# Side-chain changes in a helical minibinder against a bacterial DUF2470 protein

The starting design is a 64-residue minibinder whose two helices lie against a mostly helical surface of a bacterial DUF2470 domain-containing protein.

Target sequence: MAKKTLHTWEIDEIVQHMNEDHEDSLLLYARHHGGHTDAIEATLIDISQEACTLCIKALEGIKSVTIRLKRPVSDIKEAERGMVEMHFDALQGESFKSLERDLNAND

Starting binder sequence: SNEDLREILREYVEEVVERFAEIADKLSGKKREIVRRQLIELLAEMLRTHKRWMEWREERERRR

Predicted structure:
């Protein structure tokens, strides 16, 4: 089976759209999936079949973080699915953390 | 069509509702209300997120 990978124009489209319209998603990815809870900004600098790379601004300075994708991405539609799934995974995870804090605070 | 994005949303909503219900079943009074409020807020956020991703797909389809 021939392996399909992202074309340069697809990478450019994904990177541009995520940085223009999904800054909140990128920050959530950096904090939740990347484990950088002190991140205050995140931009997408690259995406490949297996991972995306963020540039993050945190208290210690600017750094690069690689987040592995749950499944291979070979076109924009698959990238879209991956970005949506990462967002929902992070929303759910952060919501449960917040719930635990709220329940404990009301003991 | 946009059926795949709707299916992803449906799967996540079902999972979240099930998990919050399991927590709420062990609680009563004020704590149960906290769980209910947080579930509503999470679902609202998931719907807002879904809408924003649908807008990207619709824009791409218009450009064809």

The binder's first helix runs along target Arg81, Phe88, Gln92 and Phe96. Its second returns from target Leu103, past Leu99, Leu91 and His87, to the region around Met18 and Glu80. All structures and binding outcomes here are computed predictions, not experimental measurements. Each trial makes changes to the binder that ranks best so far, called the parent.

## Ile8Trp/Tyr12Ala/Arg60Ile/Arg63Asp

This set of changes is predicted to weaken binding greatly. Trp8 extends the packing to target Val84 and Glu85, but Ala12 only grazes target Phe88, where tyrosine packed and also hydrogen-bonded to Asp89. Ile60 and Asp63 give up salt bridges to target Glu80 and Glu13. New bridges elsewhere apparently fail to compensate, though no single change can be blamed.

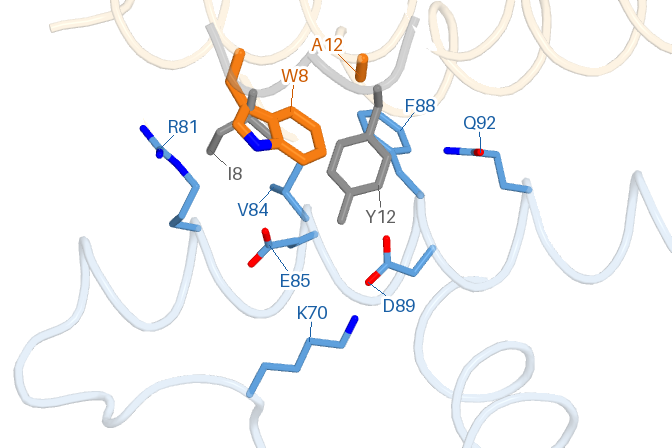
Ile8Trp and Tyr12Ala near target Arg81, Glu85, Phe88 and Asp89, with old side chains gray, new ones orange and target residues blue. The close-ups each come from a single predicted structure, whose polar contacts are dashed; only those that persist from model to model count as bonds in the text.

## Lys30Leu

Lys30Leu is predicted to leave binding about the same. The lysine, early in the second helix, hydrogen-bonds to target Asn106, which leucine merely brushes. That peripheral bond seems to contribute little.

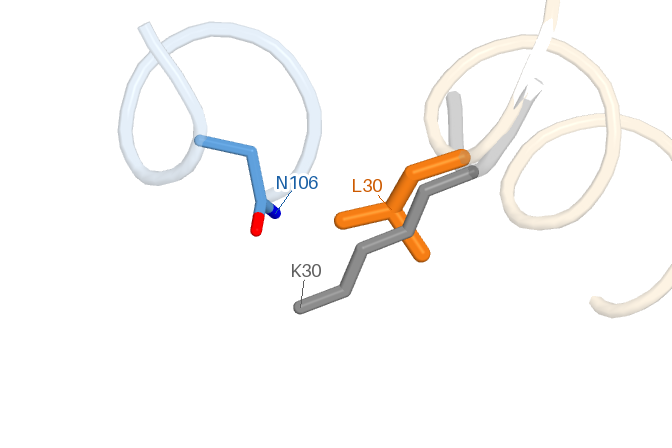
Lys30Leu beside target Asn106.

## Lys30Asn

Asparagine at the same position also makes no appreciable difference to predicted binding. Although polar, it is shorter than lysine and scarcely reaches target Asn106, again suggesting a dispensable bond.

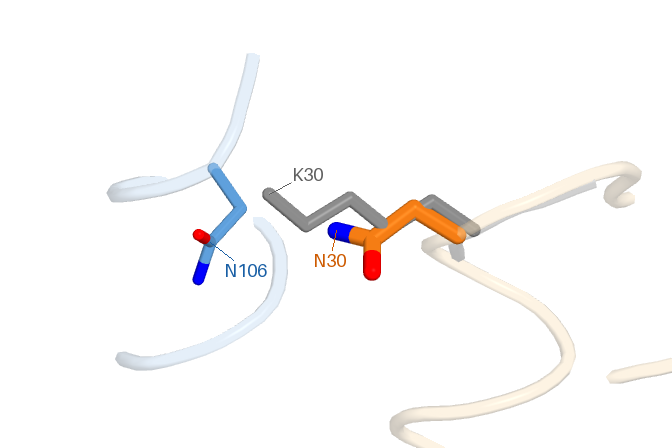
Lys30Asn beside target Asn106.

## Phe20Trp

With Phe20Trp, predicted binding holds steady. The larger ring, on the first helix, stays against target Leu99 and trades Phe96 for Ser95, probably an even exchange of packing. The starting design remains the parent.

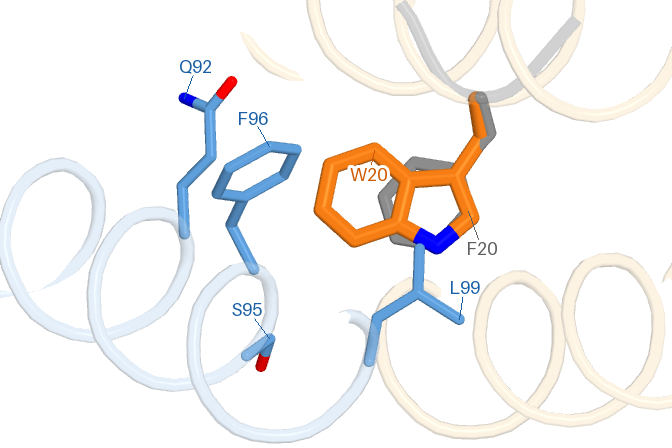
Phe20Trp among target Ser95, Phe96 and Leu99.

## Val16Thr/Met46Ile/Trp53Leu/Arg60Trp

Together these changes are predicted to weaken binding. Trp53 packs against target Met18, His22, Met83 and Val84, of which the smaller leucine retains only Val84. Trp60 loses the salt bridge to target Glu80, while Ile46 keeps contact with Phe88 and Thr16 gains a hydrogen bond to Gln92. Underfilling the pocket at position 53 is a plausible cause, but is not tested alone.

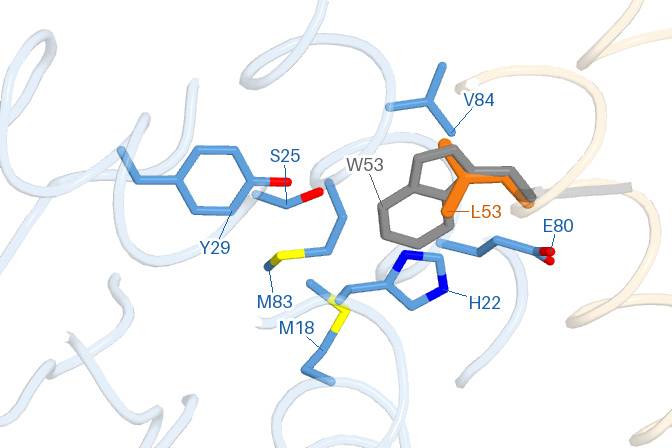
Trp53Leu with target Met18, His22, Met83 and Val84.

## Tyr12Lys/Gln38Lys/Arg57Asp/Arg63Lys

This combination is predicted to have little effect on binding. Lys12 still packs on target Phe88 and forms a salt bridge with Asp89, albeit near the like-charged Lys70, and Lys38 pairs with target Asp102. Asp57 turns a bridge to target Glu80 into a like-charge approach, and Lys63 lets go of Glu13. Gains and losses may cancel.

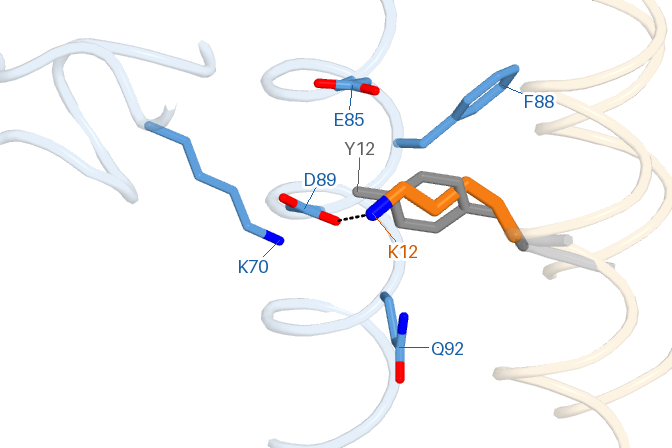
Tyr12Lys near target Lys70, Phe88 and Asp89.

## Asp4Ser/Leu9Thr/Arg19Gln/Leu27Phe

Predicted binding is essentially unchanged by these changes, perhaps because the main contacts survive. Thr9 still packs on target Phe88, and Phe27, in the loop, on target Leu103. Gln19 reproduces arginine's hydrogen bond to target Gln92 and its packing on Phe96 without a charge. Ser4 loses only a glancing contact with target Lys77.

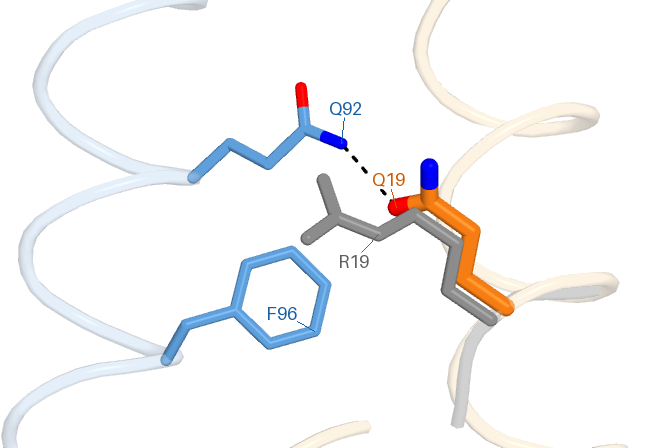
Arg19Gln with target Gln92 and Phe96.

## Arg57Tyr

Arg57Tyr is predicted neither to strengthen nor to weaken binding appreciably. Tyrosine gives up the salt bridge to target Glu80 and hardly meets that residue. The bridge may be redundant, since binder Arg60 also pairs with Glu80, or offset by a new one between binder Asp4 and target Lys77.

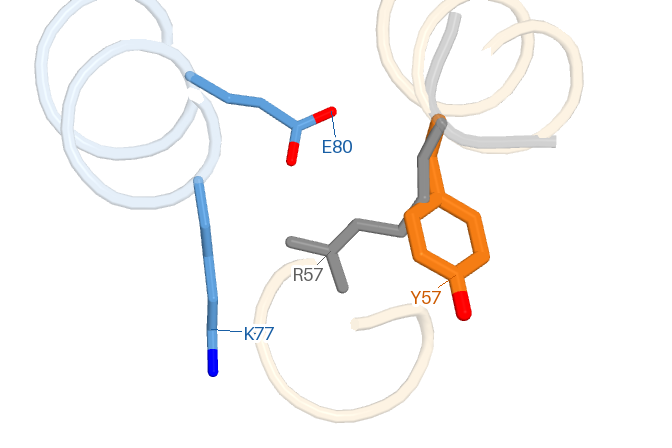
Arg57Tyr near target Lys77 and Glu80.

## Leu42Phe

Leu42Phe, midway along the second helix, is predicted to weaken binding. Both side chains pack on target Leu91, Gln92 and Ser95, so their own contacts do not explain the result. Binder Arg19 does lose its hydrogen bond to target Gln92, hinting that the ring crowds this site.

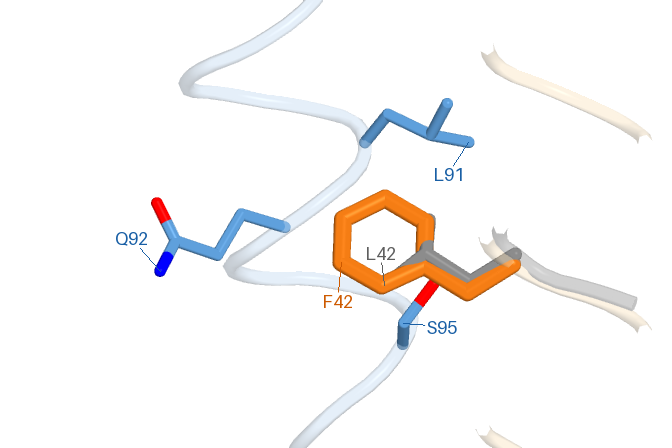
Leu42Phe against target Leu91, Gln92 and Ser95.

## Met46Tyr

Met46Tyr, one helical turn further on, is predicted to strengthen binding, and the variant becomes the parent. Methionine packs only on target Phe88. Tyrosine keeps that contact, reaches Leu91 and hydrogen-bonds to the Phe88 backbone, while binder Trp56 gains a hydrogen bond to target His17. A broad ring with a polar tip probably suits a site offering both nonpolar surface and an accessible backbone group.

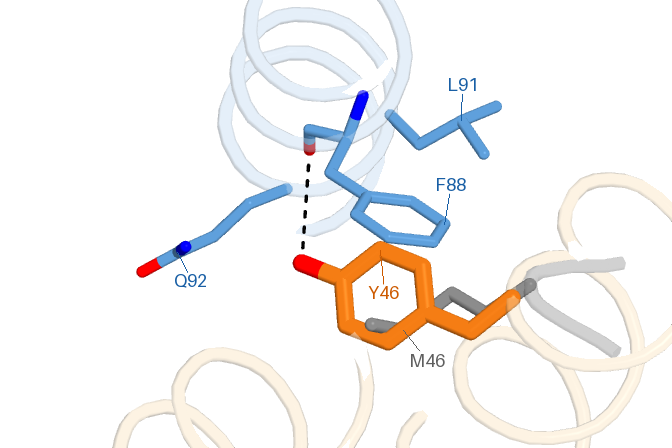
Met46Tyr with target Phe88, Leu91 and Gln92.

## Gln38Glu

Little changes in predicted binding with Gln38Glu. The side chain stays on target Leu99 and moves its hydrogen bond from Ser98 to Ser95. It also brings a negative charge near target Asp102, which is apparently tolerated or offset by a new salt bridge from binder Arg64 to target Glu13.

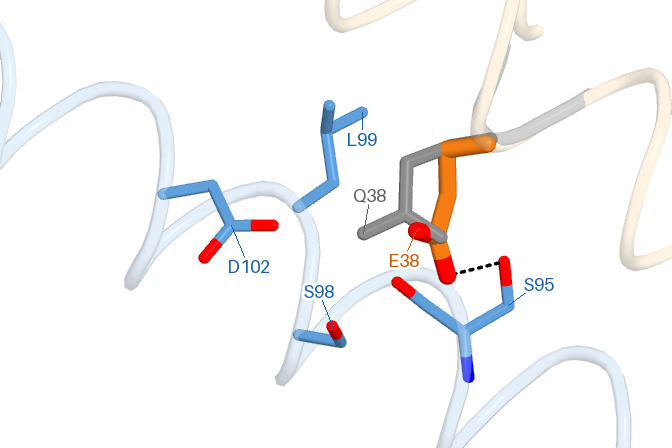
Gln38Glu among target Ser95, Ser98, Leu99 and Asp102.

## Arg19Pro/Lys30Arg/Tyr46Phe/Glu58Asp

These changes are predicted to weaken binding sharply, and the binder shifts on the target. Pro19 loses target Gln92 and Phe96, and proline may well distort the first helix. Phe46 packs on target Val84 and Phe88 but lacks the backbone hydrogen bond and the Leu91 contact. Neither Arg30 nor Asp58 makes lasting contact. The effects of the proline and the missing hydroxyl cannot be separated.

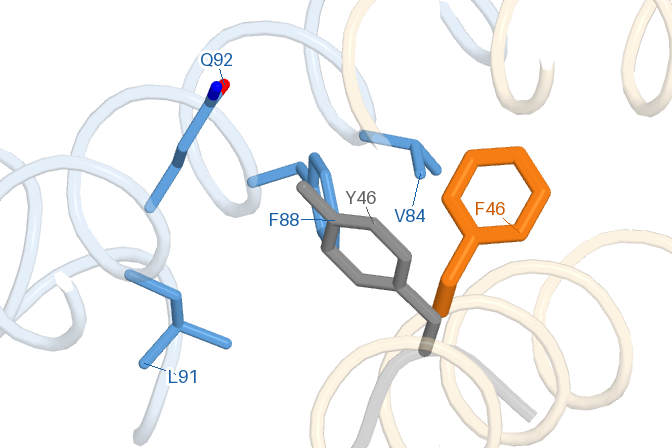
Tyr46Phe near target Val84, Phe88 and Leu91.

## Tyr46Val

On its own, Tyr46Val is predicted to weaken binding substantially. Valine still touches target Phe88, but loses the backbone bond and Leu91. Short, branched and poorly suited to helices, it probably fills this site inadequately.

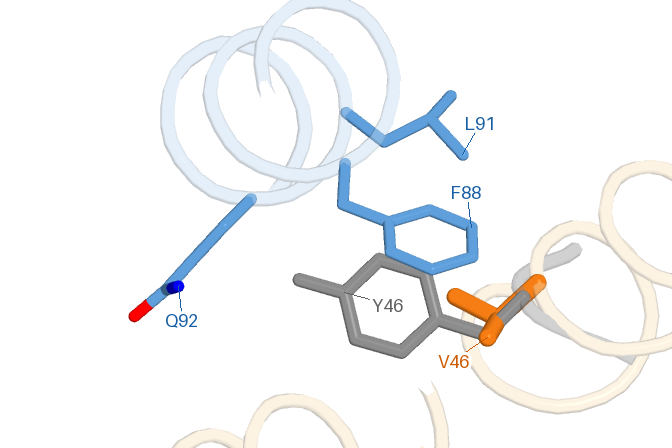
Tyr46Val with target Phe88 and Leu91.

## Leu5Val/Lys31Glu/Glu45Phe/Trp56Glu

This group is predicted to weaken binding severely. The model cannot place the variant reliably, so its contacts are unknown. In the parent, Leu5 grazes target Val84, Glu45 packs on Leu91, Lys31 pairs with Asp107, and Trp56 lies against His17 and Glu80. Glutamates at binder positions 31 and 56 could therefore face repulsion from acidic neighbours.

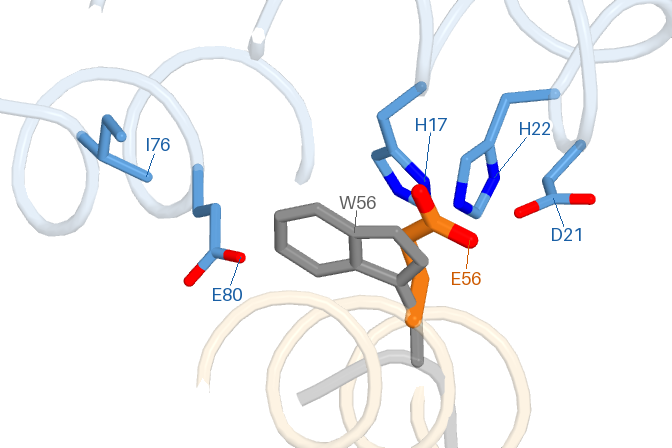
Trp56Glu, with the variant laid onto the parent's pose, near target His17, Asp21 and Glu80.

## Glu15Gly/Arg19Thr/Tyr46Leu/Trp53Phe

Predicted binding stays near the parent's level with these changes. Phe53 preserves the packing on target Met18, His22, Met83 and Val84. Thr19 keeps target Phe96 without bonding to Gln92, and Gly15 loses only a marginal contact. Leu46 packs on target Phe88 alone, so tyrosine's hydrogen bond is not indispensable in this setting, perhaps because the first helix gains some packing. The Met46Tyr variant remains the parent.

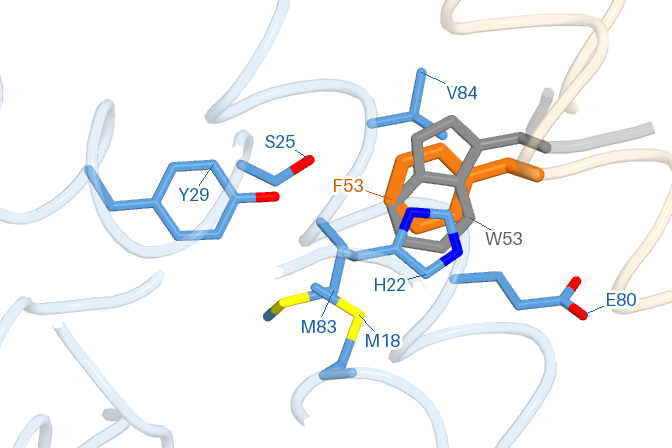
Trp53Phe with target Met18, His22, Met83 and Val84.

## Ile8Ala/Arg52Lys/Trp53Phe/Arg57Ala

Jointly these changes are predicted to strengthen binding, and all are kept. Lys52 retains arginine's hydrogen bond to the target Asp21 backbone and its salt bridge to Asp24, and adds packing on His22. Phe53 occupies the tryptophan's pocket, while Ala57 gives up the bridge to target Glu80. Ala8 leaves target Phe88 but stays on Arg81, which binder Leu5 and Glu7 now also engage. Smaller side chains may let the helices settle more snugly, though none can be credited individually.

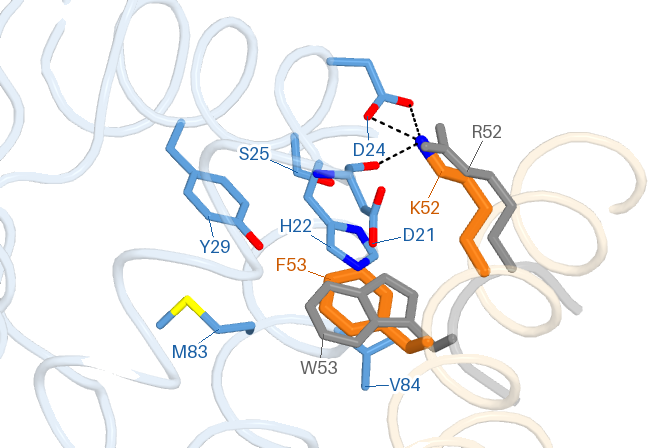
Trp53Phe and Arg52Lys near target Asp21, His22, Asp24, Met83 and Val84.

## The final design and what the target favors

The best design carries Ile8Ala/Arg52Lys/Trp53Phe/Arg57Ala on top of Met46Tyr. It is predicted to bind far more strongly than the starting design, through a confidently modelled interface.

Final binder sequence: SNEDLREALREYVEEVVERFAEIADKLSGKKREIVRRQLIELLAEYLRTHKKFMEWAEERERRR

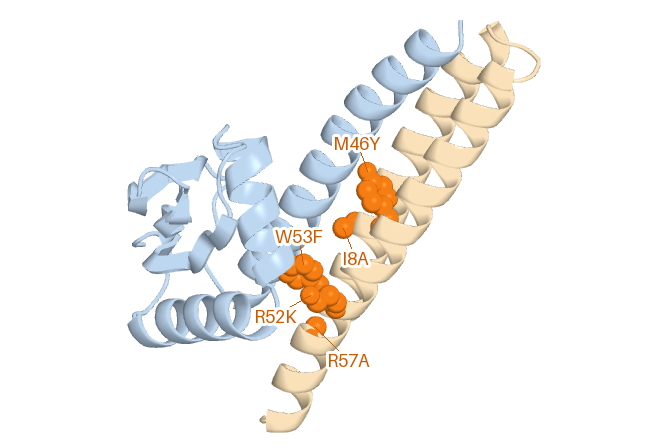
The final complex, with the target pale blue, the binder pale orange and the side chains that differ from the start as orange spheres.

The predictions favor close-fitting hydrophobic side chains along the binder's second helix. Position 46, facing target Phe88 and Leu91, does best with tyrosine, although leucine is tolerated in one combination. Position 42 prefers leucine to phenylalanine, and position 53 appears to suit an aromatic ring against target Met18, His22, Met83 and Val84. The final model also retains aromatics at binder positions 12, 20 and 56, and positive charges at 31, 52 and 60 opposite target Asp107, Asp24 and Glu80, though their separate contributions are not established. Binder positions 30, 38 and 57 accept varied chemistry.

The clearest changes to avoid are valine at 46 and phenylalanine at 42. On the weaker evidence of combined changes, the predictions also disfavor alanine at 12, proline at 19, leucine at 53, loss of the charge at 60, and glutamate at 31 or 56, where the target is already acidic.